Q: What surface of the target does the binder cover?

A: The target is a helix-turn-helix domain protein, and the binder, a nanobody, covers two of its helices and an adjoining loop. The surface mixes aromatic and charged side chains. All structures and outcomes here are computed, with each mutation's effect inferred from how a modelled interface is rated.

Q: These are the starting sequences.

Target: MTSPTGPGIGDDGDSSSGWWVTAEDHWFALVALQLPLRRRLLVSIGRESVSLDHLHEELGMGKEALRFHIDVLKKAHLVEEGQGGLTLTPVGLAYLEKMERFGS

Nanobody: EVQLQASGGGLVQAGGSLRLSCAASRSISDFLVFGWYRQAPGKQRELVASIENDGFRLYPDSVKGRFAISRDNAENTVYLQMNSLKPEDTAVYYCNTMDYERNEFWGQGTQVTVSS

A model of the two together, with the target as the first chain:
Amino acid sequence: MTSPTGPGIGDDGDSSSGWWVTAEDHWFALVALQLPLRRRLLVSIGRESVSLDHLHEELGMGKEALRFHIDVLKKAHLVEEGQGGLTLTPVGLAYLEKMERFGS
Amino acid sequence: EVQLQASGGGLVQAGGSLRLSCAASRSISDFLVFGWYRQAPGKQRELVASIENDGFRLYPDSVKGRFAISRDNAENTVYLQMNSLKPEDTAVYYCNTMDYERNEFWGQGTQVTVSS
């Protein structure tokens, strides 16, 4: 985040990661979901908590590739990773629901 | 490039309503998404509503059911209807958009003050 300094932009010390802080966060999520593989990852995570190993077994993808795409989804604020595994954020769930209505 | 002009802020009693407008200098159908953000003193800016070009809308739980975003392509304007306002909704509200080349455009802020 190399934006110019100013209130509410730049050096952000708040560790609350559940919300988009800038329009770039939102745009990044839209771009991230243009790739069908990342949309499939949202579907595979679904409404539960899943492990990277589970995704590896279900999708047949190498763990390095999975890690890369999961990290993109985390940066997009669509996925979060905790001790119980990977889950969709509220925004991630909203996009899953959109895909279920229009694109399944 | 687009210029955005936000308006409609003001002082309102708790429980009241306001409608914010974000007028764009060119067609709003040219952009991926429009959003409304707010920032209270000492707080991080936060999204309160967004609308994608296909009409898909997002709201955080703190405003869901109370705020509604909409667009009027003929008037090149995006609106935020704010109902059941609370003192904690007090903030400067900004509209923004992003084009397909990752250029971000912000409007000037409009102050919303909700008194008890």

Numbering runs sequentially along each chain, without an antibody scheme, and each round mutates the template, the best design so far. First comes R to K at position 102 in CDR3, where arginine forms a salt bridge with target E24 and rests against W27. Is the variant predicted to bind less well?

A: No, about as well, so the template stays. Lysine keeps the W27 contact without the salt bridge, suggesting that positive charge may suffice.

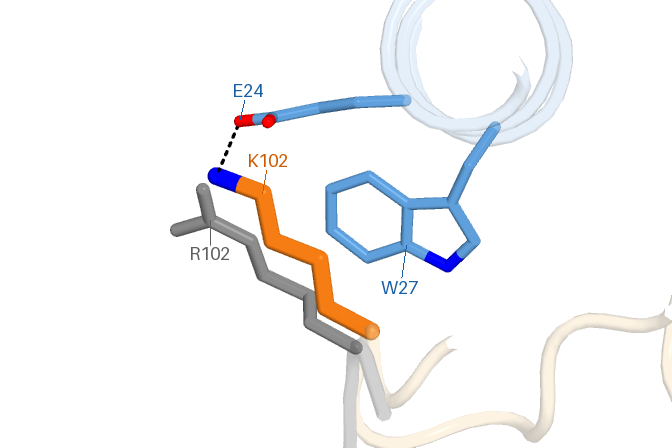
R to K at position 102 beside target E24 and W27, with the old side chain gray, the new one orange and target residues blue. These views use one predicted model apiece and draw its polar contacts as dashes; only those that persist from model to model count as bonds in the text.

Q: Does V to K at position 33 in CDR1 tend to improve or spoil predicted binding? Valine touches target H26 and L30.

A: It tends to spoil it. No reliable pose emerges; a charge probably suits this largely nonpolar patch poorly.

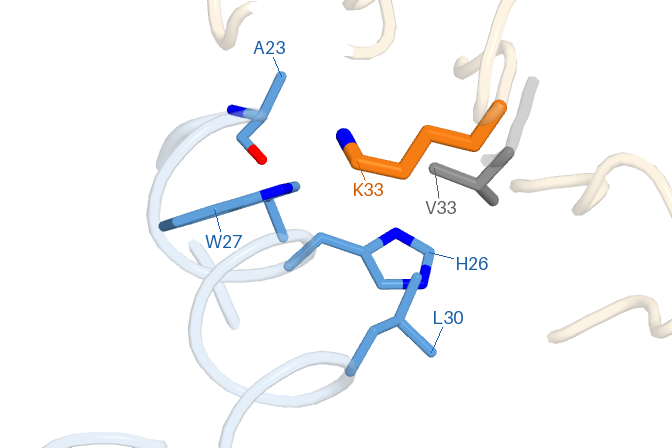
V to K at position 33, with target H26, W27 and L30.

Q: Binder L58 in CDR2 lies against target W20 and Y95. What is L to Y at position 58 expected to do to binding?

A: Likely diminish it. The pose is uncertain, but tyrosine may be too bulky between those rings.

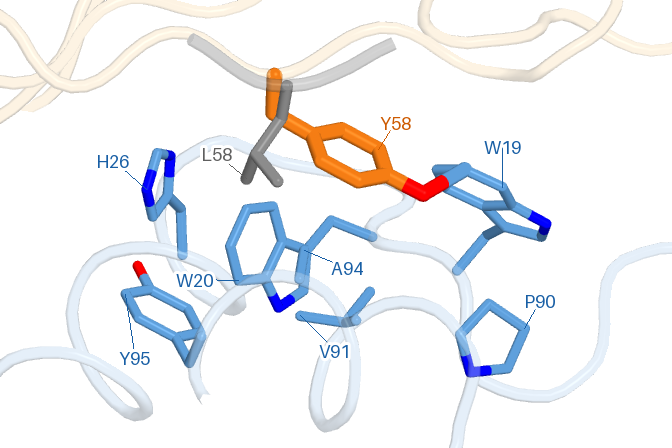
L to Y at position 58, with target W19, W20 and Y95.

Q: With V to F at position 33, replacing the valine against target H26 and L30, is predicted binding worse?

A: No, far better, and this becomes the template. Phenylalanine keeps both contacts and adds target A23 and W27, apparently filling the patch more fully. In the framework, binder R45 and L47 gain hydrogen bonds to the backbone of target V21 and W20, while binder Y37 loses one to A23.

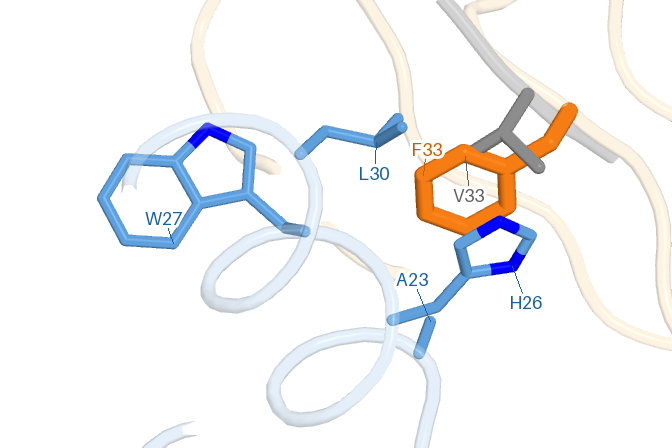
V to F at position 33, with target A23, H26, W27 and L30.

Q: Is L to K at position 58, the leucine touching target W20 and Y95, a predicted help, hindrance or neither?

A: A hindrance. Lysine touches target W19 and W20 but leaves Y95. The pose shifts and framework hydrogen bonds to target residues 20 to 22 disappear, so leucine may help seat the binder.

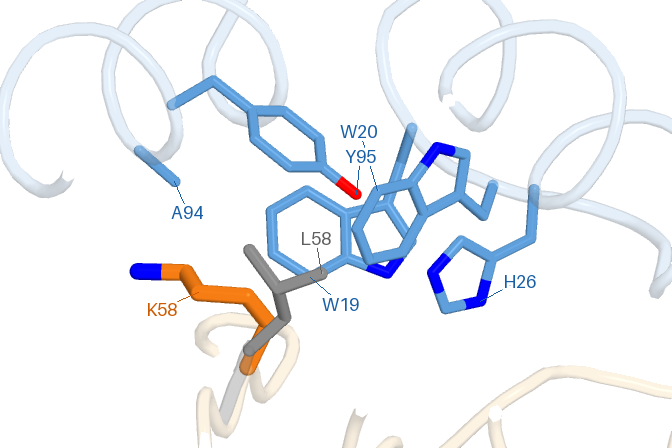
L to K at position 58, with target W19, W20 and Y95.

Q: Binder E52 in CDR2 hydrogen-bonds to target H26 and Y95 and pairs with K98. How does E to N at position 52 stack up against the template on predicted binding?

A: Far behind it, with no dependable pose. Shorter and neutral, asparagine probably cannot sustain that network.

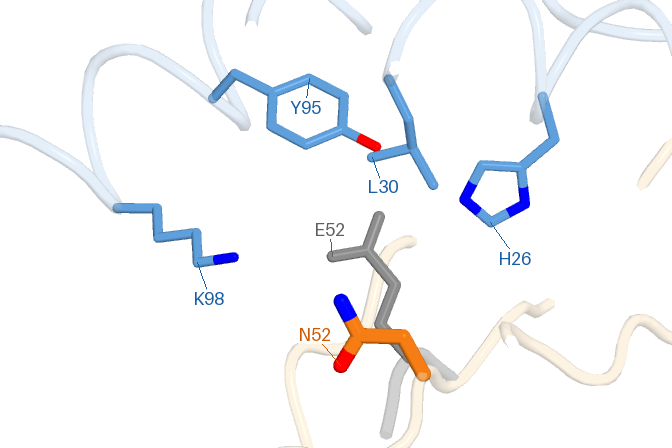
E to N at position 52, with target H26, Y95 and K98.

Q: Would F to H at position 33, where the ring contacts target A23, H26, W27 and L30, be expected to bind less well?

A: Yes, less well. Histidine hydrogen-bonds to the backbone of A23 but loses W27 and L30, and the new bond seemingly cannot repay the lost packing.

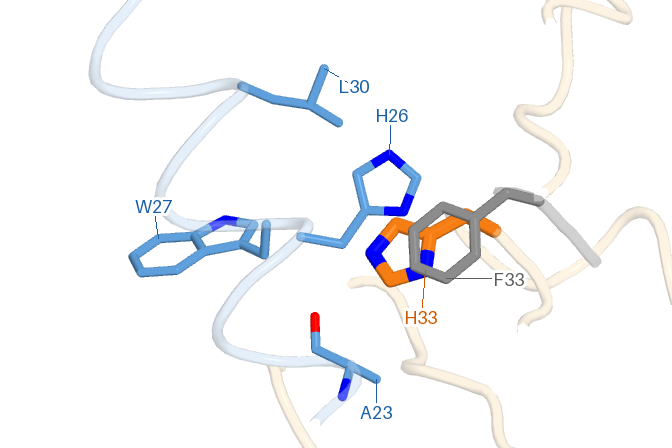
F to H at position 33, with target A23, H26, W27 and L30.

Q: Binder N96 in CDR3 only grazes target T22 and A23. Does N to R at position 96 improve or spoil modelled binding?

A: It tends to spoil it. Arginine merely brushes A23, while binder R45 and L47 lose their hydrogen bonds to the target loop. Its bulk may disturb the neighbouring framework.

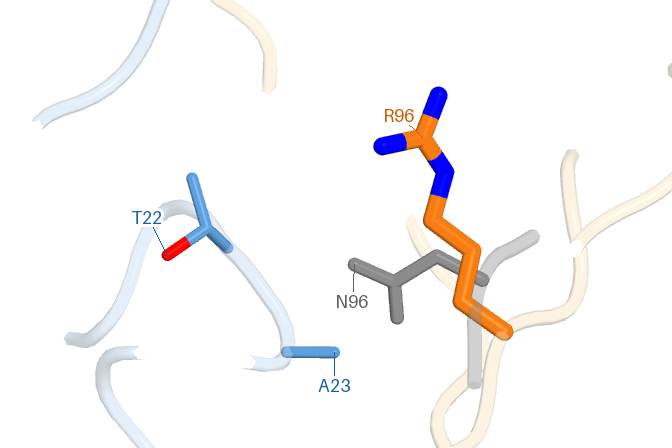
N to R at position 96, with target T22 and A23.

Q: What is L to S at position 58, again replacing the leucine against target W20 and Y95, predicted to do to binding?

A: Diminish it greatly. Serine hardly reaches W20, the pose moves, and hydrogen bonds to target V21 and T22 vanish. It is probably too small and polar to span the rings.

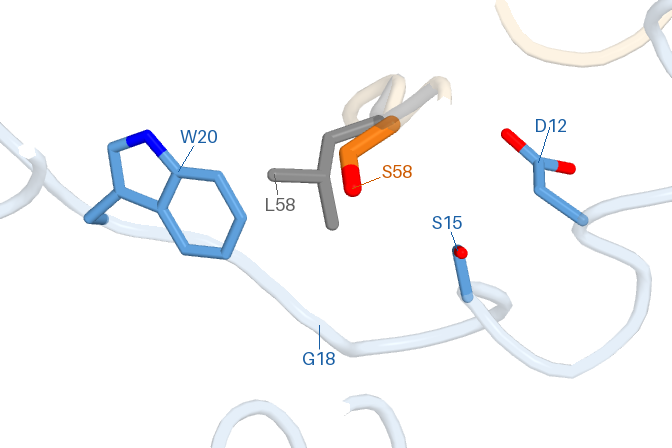
L to S at position 58, with target G18 and W20.

Q: Is E to Y at position 52 expected to bind worse? The glutamate engages target H26, Y95 and K98.

A: Yes, far worse. The binder adopts another pose, with tyrosine against target L30, L33 and Q34, hydrogen-bonded to the L30 backbone. Like asparagine, it lacks the charge that seems to anchor this position.

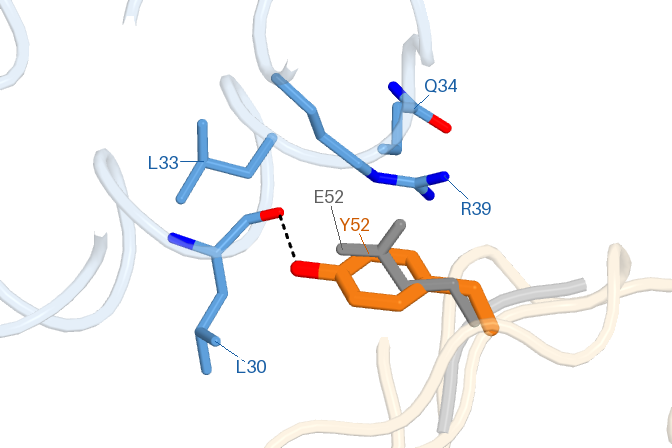
E to Y at position 52, with target L30, L33 and Q34.

Q: Binder D54 in CDR2 also forms a salt bridge with target K98. What is the predicted verdict on D to Y at position 54?

A: A large hindrance. Tyrosine finds no lasting contact, suggesting that this second acid matters too.

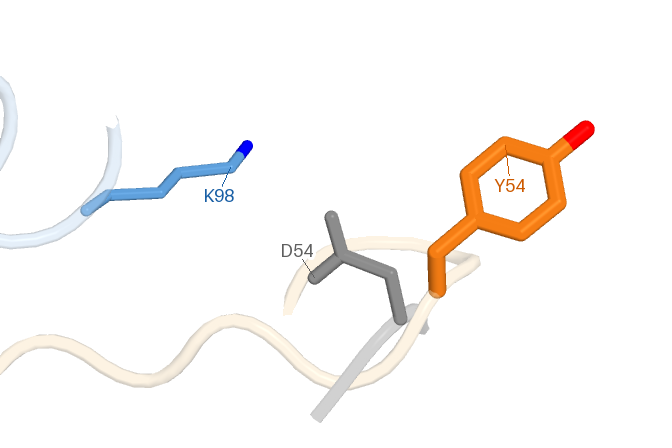
D to Y at position 54, with target K98.

Q: How does R to W at position 102, replacing the arginine at target E24 and W27, compare on predicted binding?

A: Far behind the template, without a trustworthy pose. Tryptophan offers E24 no countercharge and may crowd W27.

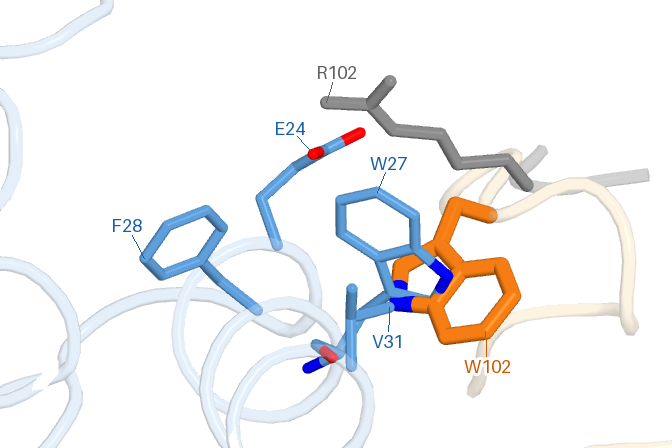
R to W at position 102, with target E24 and W27.

Q: Would F to L at position 33 be predicted to bind less well? Phenylalanine covers target A23, H26, W27 and L30.

A: Yes, less well. Leucine retains only H26, and gains elsewhere do not compensate. Being nonpolar is apparently not enough without the broad ring.

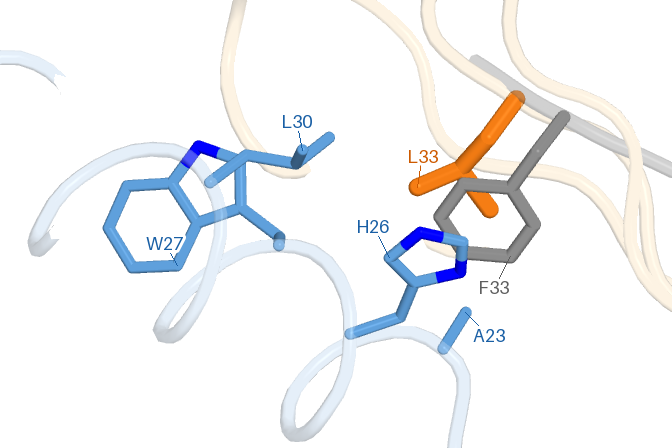
F to L at position 33, with target A23, H26, W27 and L30.

Q: Does R to G at position 102, removing the side chain that meets target E24 and W27, improve or spoil computed binding?

A: It tends to spoil it. Glycine holds no stable contact, presumably because both charge and reach are gone.

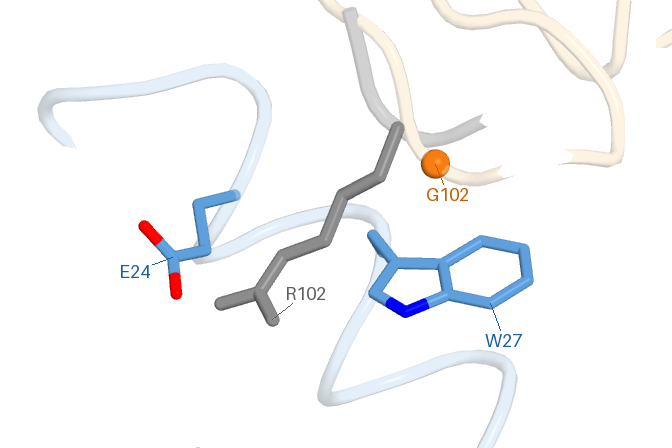
R to G at position 102, with target E24 and W27.

Q: Binder F56 in CDR2 sits against target A94, Y95 and K98. What is F to Y at position 56 expected to do to binding?

A: Likely enhance it, and this becomes the template. Tyrosine hydrogen-bonds to the backbone of A94 and contacts target K98 and F102, though no longer Y95. Binder S50 also gains a hydrogen bond to target H26. The hydroxyl plausibly adds an anchor while the ring still packs.

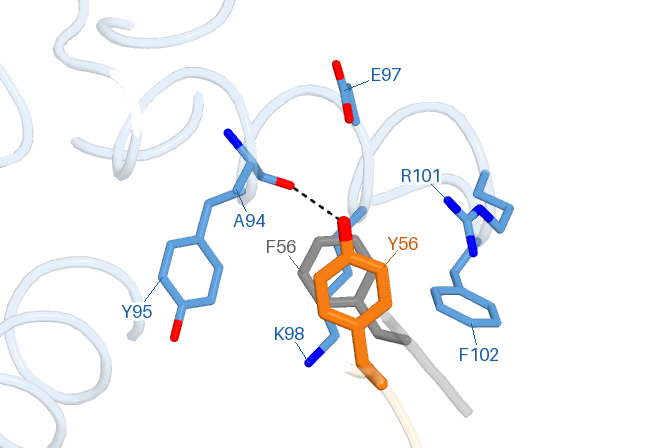
F to Y at position 56, with target A94, K98 and F102.

Q: Is R to L at position 102, where arginine meets target E24 and W27, going to bind worse in the predictions?

A: Yes, far worse, and the pose is unresolved. Positive charge looks important, although the contacts do not explain why leucine and tryptophan suffer more than glycine.

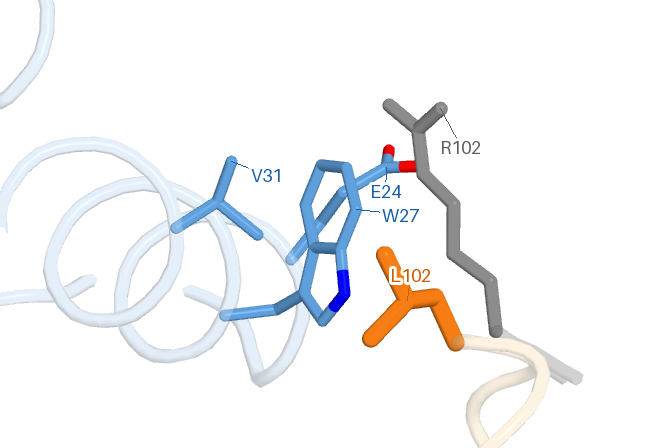
R to L at position 102, with target E24 and W27.

Q: Binder Y56 bonds to target A94 and touches K98 and F102. Is Y to Q at position 56 a predicted help or hindrance?

A: A large hindrance. Glutamine keeps only K98, so a polar group without the ring appears insufficient.

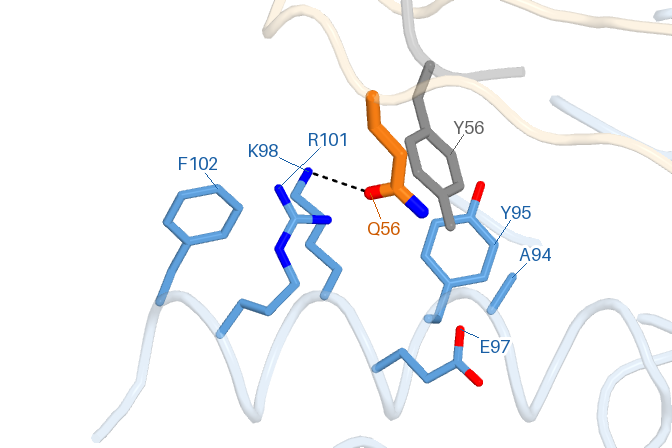
Y to Q at position 56, with target A94, K98 and F102.

Q: How does F to Q at position 33, replacing the ring on target A23, H26, W27 and L30, stack up on predicted binding?

A: Far behind the template. Glutamine touches and hydrogen-bonds to H26 alone, and binder S50 loses its bond there. Again, polar bonding seems a poor substitute for packing.

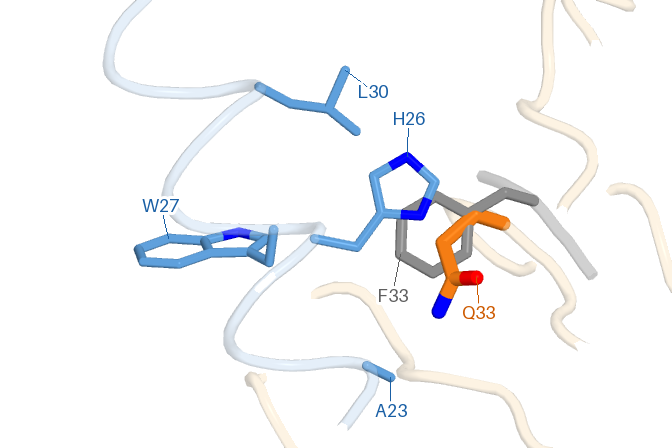
F to Q at position 33, with target A23, H26, W27 and L30.

Q: Which design is best overall?

A: The one carrying V to F at position 33 and F to Y at position 56. It is predicted to bind far better than the start, with a confidently modelled interface.

Final sequence: EVQLQASGGGLVQAGGSLRLSCAASRSISDFLFFGWYRQAPGKQRELVASIENDGYRLYPDSVKGRFAISRDNAENTVYLQMNSLKPEDTAVYYCNTMDYERNEFWGQGTQVTVSS

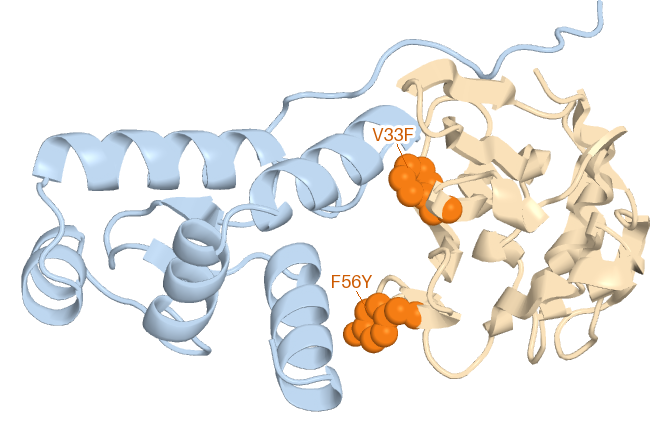
The final complex, with the target pale blue, the binder pale orange and the mutated side chains as orange spheres.

Q: What does this target want from a binder?

A: The predictions favor a broad nonpolar ring at binder position 33, covering target A23, H26, W27 and L30, and tyrosine at 56, combining packing with a hydrogen bond to target A94. They favor acids at 52 and 54 facing target K98, a long positive side chain at 102 near target E24 and W27, and leucine at 58 among target W19, W20 and Y95. Binder Y37, R45 and L47 hold the target loop's backbone in the model, though none is mutated here.

The predictions disfavor removing those charges, trading the rings for smaller or more polar side chains, swapping leucine 58 for bulkier or polar residues, and putting arginine at 96.